A tryptophan on a loop, in the company of tyrosines and phenylalanines, marked this site on the target, a cyclophilin-like domain-containing protein from Turicimonas. The binder was a 65-residue minibinder that met it mainly through helices 2 and 3.

Target sequence: MAAEIYLECDGKEYSVSLNDSQEAKEFLKQLPQELKFEDYGAFERIAYLTKKLAPVGPANGFTPLTGDLTYYAPWGNLAVFIKDFRPSTGLYSLGTLSPEALKSIKESGSRKIRFYSKD

Starting binder: GMSLREKFERKIEELKEVLAENPGISKKLRKMTQAHIAKAEAETDDSKLVEGIDALERARAAIEN

Here is the predicted structure of the unmutated complex.
């Protein structure tokens, strides 16, 4: 069963559905965590984790869509996709953001996102 | 044909060229790209090359798009 977590951006809270992947379970274990996201090209906002997600599932080609919350294993970063992007071998989906959460992240000047669980 | 290691090394050089050709990118993006190049240049584990090529292509896309 997929876990529900939360993100806070600029004082507003949004729910986030994590998928059942091993990498999503590892991300959940690291919460709570506050990260500052930076633009990385026109397609994504990224933040490096201080602790890599391990283990992760087999590397495959994941094609990110707008609103995907992902992990990029080669660099150890989260990536929030603000536009669709081409498939990437080391990219893992963790879950998806609601349109409202994505809008809030895109409009944030602070670019700080706090992830947490209520369990 | 070109070996996987040779393809990887070619991707490193292509990224260096793209970086040099784009002096107007932000300081932050330039610094991140330089870090990606340094990591790639230090990669000796051939099992990492497929993911390494992907990372170099992603870094190129960040500059060109």
């Amino acid at each position: 069963m997929a876990a529900e977590i939360y993100l806070e951006c600029d004082g507003k809270e949004y729910s986030v559905s994590l998928n059942d992947s091993q990498e999503a379970k590892e991300f959940l274990k690291q919460l709570p965590q506050e990260l500052k996201f930076e633009d990385y090209g026109a397609f994504e906002r990224i933040a490096y984790l201080t602790k890599k997600l391990a283990p992760v599932g087999p590397a495959n080609g994941f094609t990110p869509l707008t609103g995907d919350l992902t992990y990029y294993a080669p660099w150890g970063n989260l990536a929030v996709f603000i536009k669709d992007f081409r498939p990437s071998t080391g990219l893992y989906s963790l879950g998806t953001l609601s349109p409202e959460a994505l809008k809030s992240i895109k409009e944030s000047g602070s670019r700080k996102i706090r992830f947490y669980s209520k369990d | 044909g070109m070996s996987l290691r040779e393809k990887f090394e070619r991707k490193i050089e292509e990224l260096k060229e793209v970086l040099a050709e784009n002096p107007g990118i932000s300081k932050k993006l330039r610094k991140m790209t330089q870090a990606h190049i340094a990591k790639a240049e230090a990669e000796t584990d051939d099992s990492k090359l497929v993911e390494g090529i992907d990372a170099l292509e992603r870094a190129r896309a960040a500059i060109e798009n």

All structures and binding outcomes here were computed predictions, not measurements. Each trial edited the working design, the best up to that point, and was judged against it.

The first trial was R58→I in helix 3, where the arginine had formed a salt bridge with target E44 and leaned on Y72. The variant was predicted to bind more tightly. Isoleucine lay against target Y72, W75 and F85, while binder A59 reached target W75 and binder M32 reached target Y48. A compact hydrophobe probably suited these rings well enough to outweigh the lost salt bridge. The edit was kept.

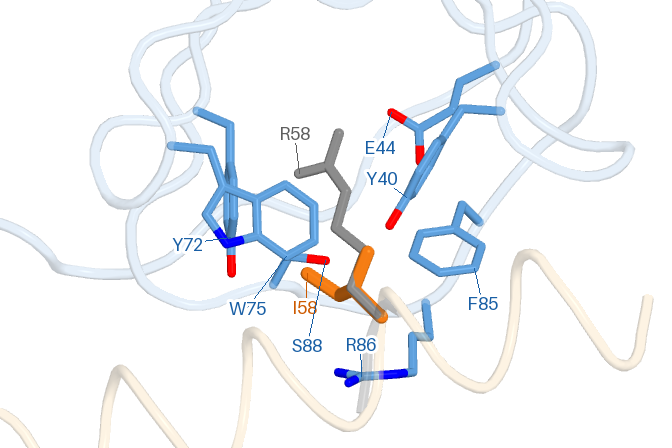
R58→I, with the old side chain gray, the new one orange, and target residues including E44, Y72, W75 and F85 blue. Here and below, any dashes link polar atoms that lie close in one sampled model; some don't hold up in repeat predictions, and the text doesn't count them.

H36→Q, in helix 2, replaced a histidine that hydrogen-bonded to target Y40 and Y48 and rested against Y40 and W75. It was expected to hurt badly. No reliable placement emerged, so there were no new contacts to explain the loss.

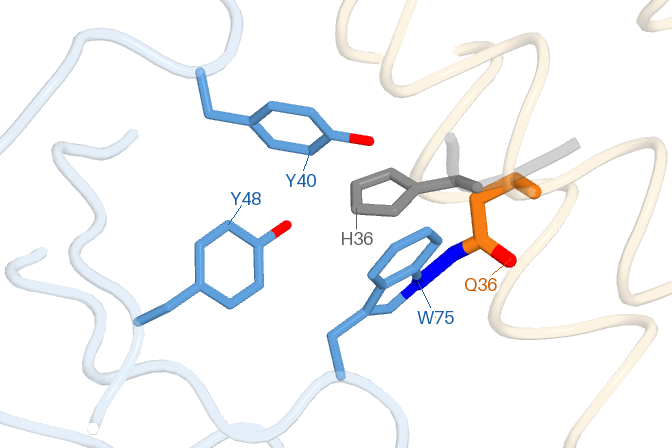
H36→Q beside target Y40, Y48 and W75.

A61→I enlarged a helix 3 alanine that touched target F85. This design was predicted to bind far more tightly. Isoleucine spanned target F43 and F85, probably burying aromatic surface beyond a methyl group's reach. The gain came even though binder D54 lost its hydrogen bond to target Y72 and its backbone hydrogen bond to R86. I61 joined I58 in the working design.

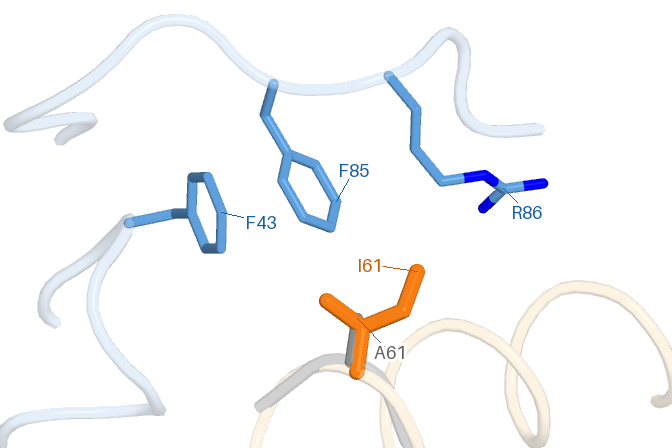
A61→I with target F43, F85 and R86.

On that background came H36→Q again, the histidine still linking target Y40, Y48 and W75. Much weaker binding was predicted. Glutamine retained the Y40 hydrogen bond and the W75 contact, but neither bonded to Y48 nor lay against Y40. Apparently a flexible amide could copy only part of what the imidazole ring did.

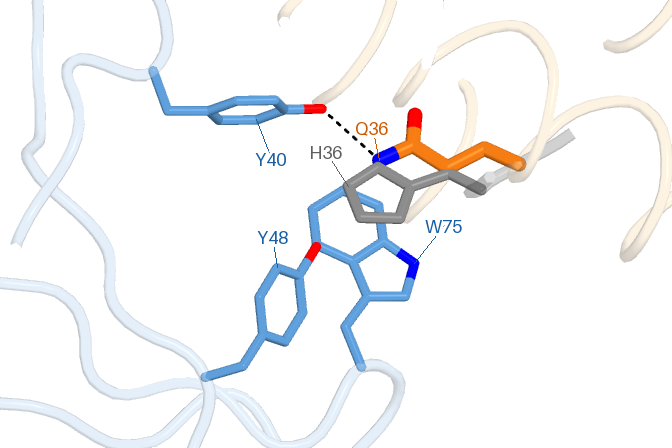
H36→Q among target Y40, Y48 and W75.

M32→T shortened a helix 2 side chain that stretched across target Y40, I46 and Y48. The edit was expected to hurt severely. Threonine only grazed the tyrosines, and binder H36 lost its hold on target Y40. Methionine's length seemed necessary to fill this space and perhaps to keep the histidine seated.

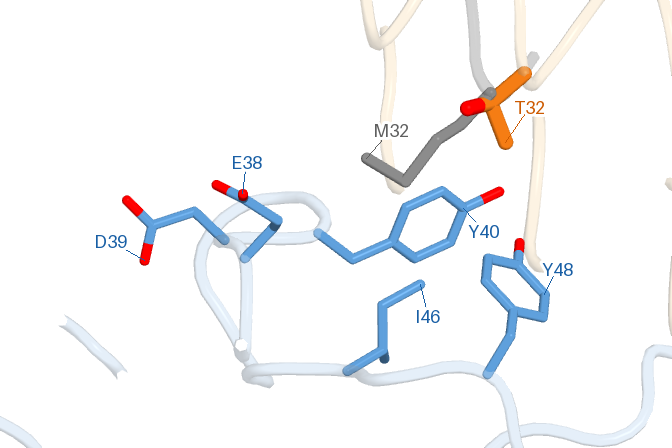
M32→T facing target Y40, I46 and Y48.

D54→A removed a helix 3 carboxylate that paired with target R86 and hydrogen-bonded to the backbone of T89. The variant was predicted to bind far more weakly. Its position on the target was uncertain, plausibly because alanine could supply neither polar anchor.

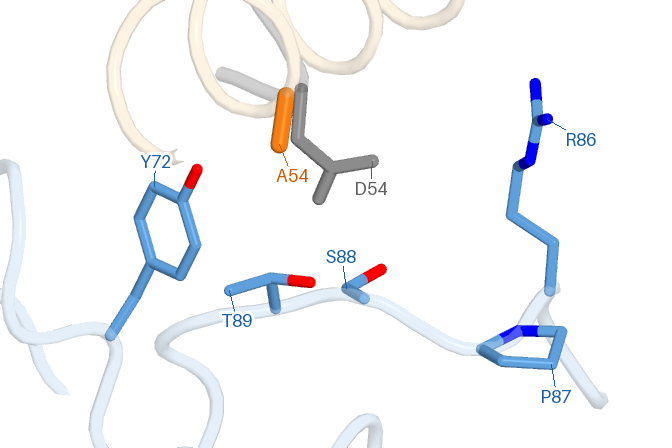
D54→A near target Y72, R86, S88 and T89.

Next door, A55→P changed an alanine tucked against target Y72 and W75. A large drop in affinity was predicted, with no dependable structure for the complex. Proline lacks the backbone amide hydrogen that a helix uses, and may have distorted helix 3 or crowded the rings.

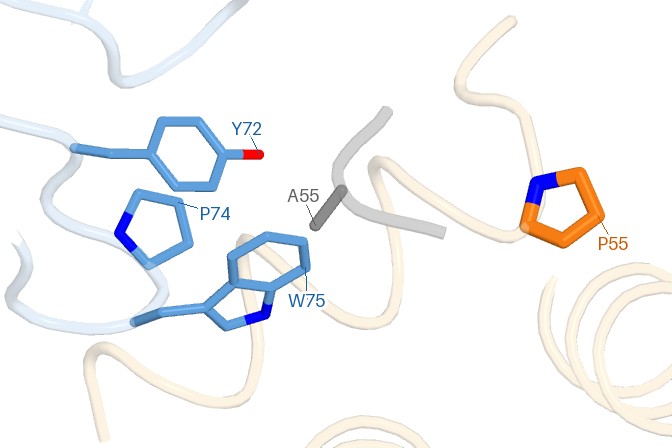
A55→P laid onto the earlier design's pose, with target Y72, P74 and W75.

N65→W altered the binder's C-terminal residue, which brushed target G41, A42 and F43. It was predicted to bind more weakly. Tryptophan merely skimmed A42, so its bulk apparently found nothing to fill, though such faint contacts did not really explain the decline.

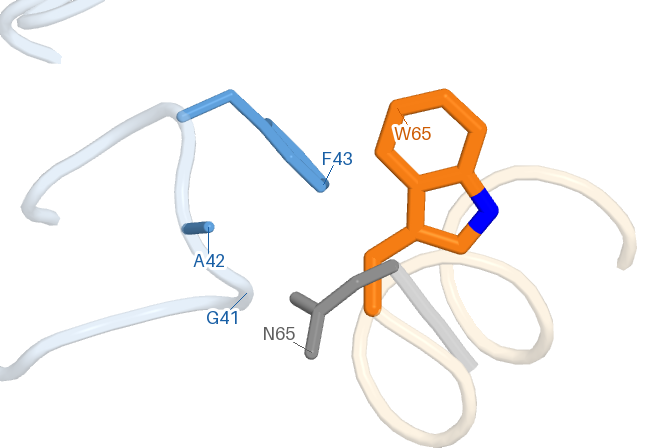
N65→W by target G41, A42 and F43.

E51→K reversed the charge of a helix 3 residue lying against target P74 and T89. This was expected to hurt greatly. Lysine stayed on T89 but left P74, and binder M32 parted from target I46. The glutamate had no salt bridge to lose, so altered seating or broader electrostatics may have been responsible.

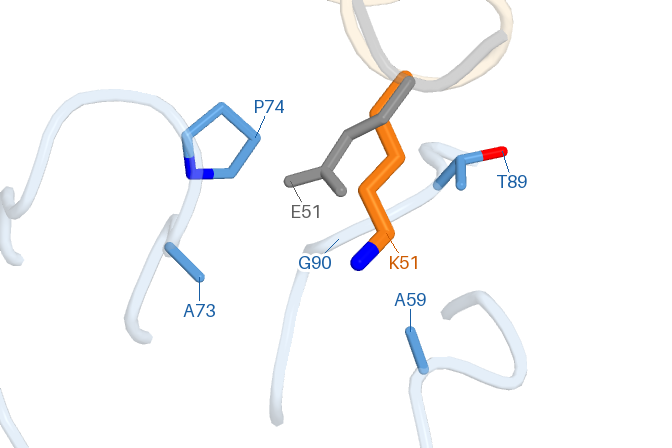
E51→K with target P74, T89 and G90.

A55→V added branching where the alanine met target Y72 and W75. The design was predicted to bind much more weakly. Valine touched Y72 and P74 but not W75, and binder M32 came away from target I46 and Y48. Together with the proline result, this suggested room for only a small, helix-friendly residue.

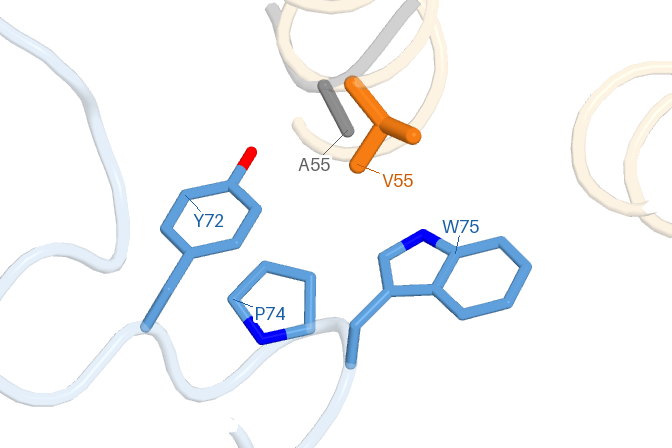
A55→V against target Y72, P74 and W75.

I61→R put a charge in place of the isoleucine covering target F43 and F85. Far weaker binding was predicted. Arginine abandoned both rings and sat near target R86, probably trading hydrophobic burial for repulsion.

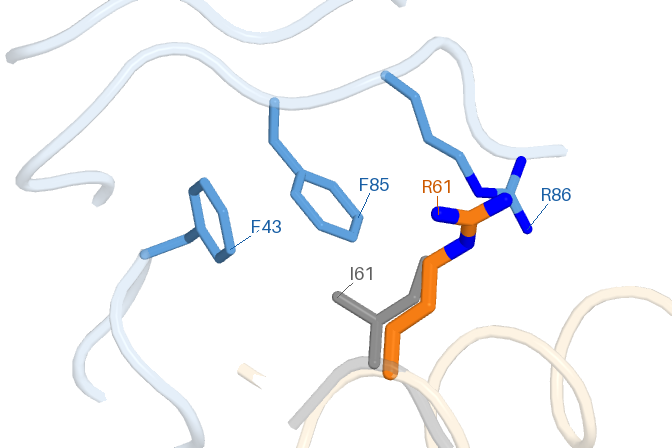
I61→R near target F43, F85 and R86.

K28→Y replaced the helix 2 lysine that lay along target E38 and formed a salt bridge with it. It was expected to hurt considerably. Tyrosine touched target E38 and I46, while binder M32 lost target Y40 and I46. The ring gave up the charge pair and may also have displaced the methionine. The working design still carried only R58→I + A61→I.

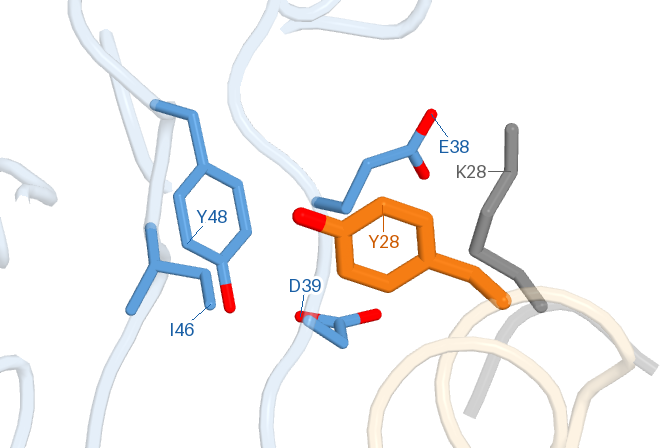
K28→Y beside target E38, I46 and Y48.

A35→G trimmed a helix 2 alanine that had no lasting contact with the target. The variant was predicted to bind more tightly. Glycine made no lasting contact either, but binder M32 now reached target E38, and binder T33 hydrogen-bonded to target Y40. Glycine usually costs helix stability, but here it perhaps let the helix settle differently, an indirect effect the contacts could not establish. The edit was carried forward.

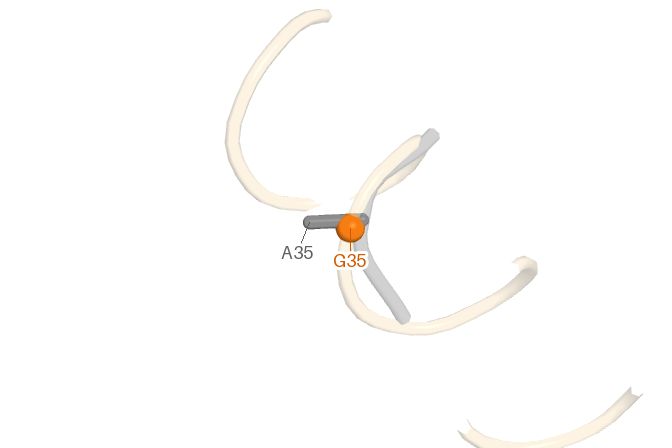
A35→G, with no target residue close enough to be drawn.

H36→Q was then tried with G35 in place, the histidine again engaging target Y40, Y48 and W75. It was predicted to bind far more weakly. Glutamine held only W75, the bond from binder T33 to target Y40 vanished, and binder M32 left target E38 and I46. The histidine seemed to help position its neighbours.

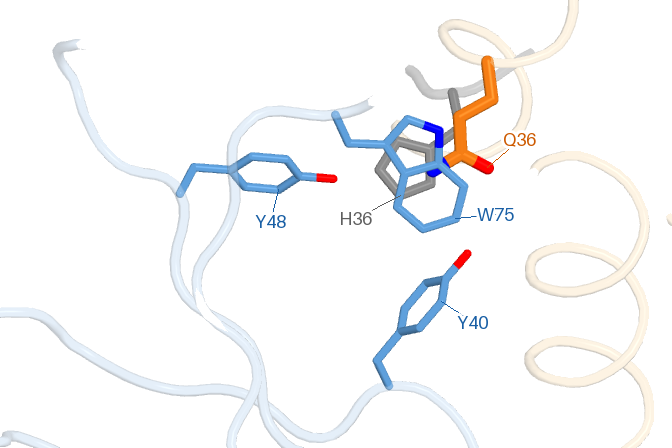
H36→Q with target Y40, Y48 and W75 around it.

H36→P exchanged the same histidine, with its bonds to target Y40 and Y48, for proline. The edit was expected to hurt heavily. At this position only the contact with target W75 survived. Proline's side chain could not hydrogen-bond to the tyrosines, and it probably strained helix 2 as well.

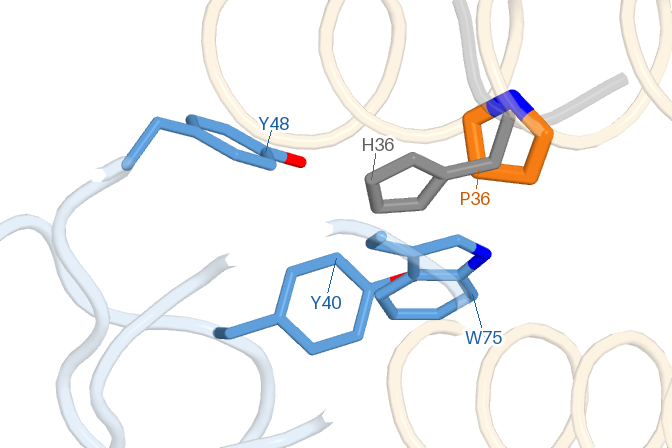
H36→P facing target Y40, Y48 and W75.

E51→K was also repeated on this working design, where the glutamate still rested on target P74 and T89. Much weaker binding was predicted. Lysine made only glancing contact with the target's A59, Y72, P74 and T89, and binder T33 lost its bond to target Y40. In both lysine trials, binder D54 and A55 gained hydrogen bonds to target Y72, hinting at a shifted, less favorable seating.

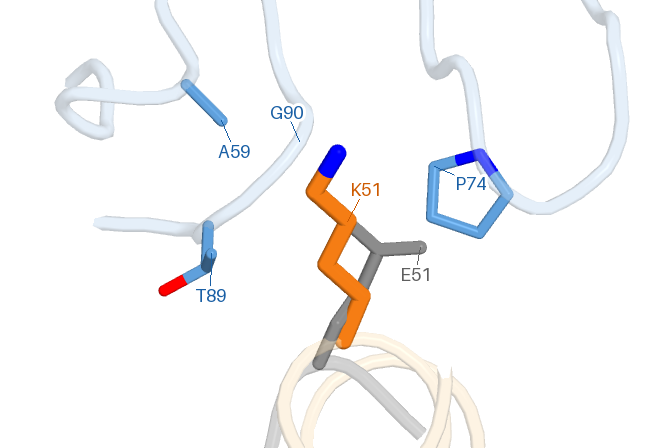
E51→K near the target's A59, P74, T89 and G90.

L29→E placed an acid in helix 2 where leucine had leaned on target Y40. This variant was predicted to bind far more weakly. Glutamate kept Y40 and added a hydrogen bond to the target backbone at G41, but binder I61 and N65 both lost target F43. The new bond probably could not repay that loss and the cost of partly burying a charge.

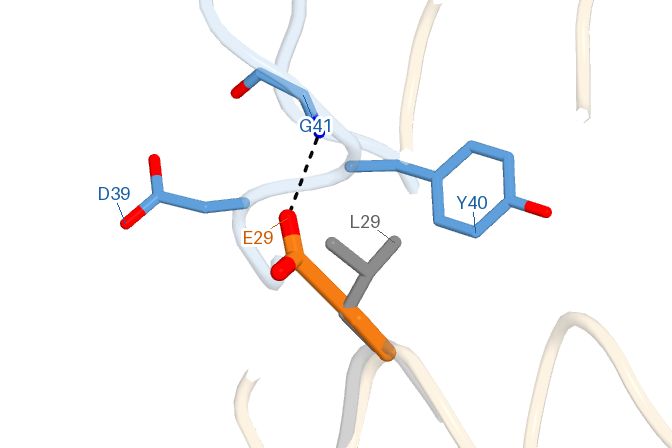
L29→E beside target D39, Y40 and G41.

The best design overall was therefore R58→I + A61→I + A35→G, with a confidently modelled interface and much tighter predicted binding than the start.

Final binder: GMSLREKFERKIEELKEVLAENPGISKKLRKMTQGHIAKAEAETDDSKLVEGIDALEIARIAIEN

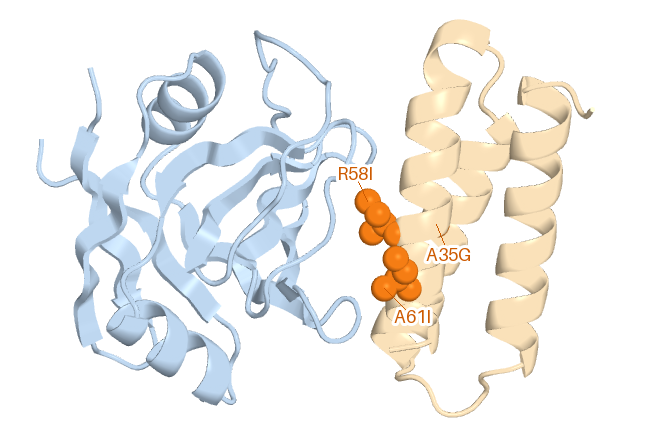
The final complex, with the target pale blue, the binder pale orange, and side chains that differ from the start as orange spheres.

The predictions favored hydrophobic cover for the target's aromatic rings. On binder helix 3, that meant isoleucine at 58 against target Y72, W75 and F85, isoleucine at 61 across target F43 and F85, and a small alanine at 55. On helix 2, it meant leucine at 29 on target Y40 and a long methionine at 32 over target Y40, I46 and Y48, with glycine at 35 apparently helping indirectly. The favored polar residues were binder H36, bonding to target Y40 and Y48, binder D54 paired with target R86, binder K28 paired with target E38, and binder E51 beside target P74 and T89.

They disfavored proline at binder positions 36 and 55, glutamine at 36, threonine at 32, added bulk at 28, 55 or 65, and alanine at 54. Positive charge at 51 or 61 and negative charge at 29 were also expected to hurt, even when new hydrogen bonds appeared.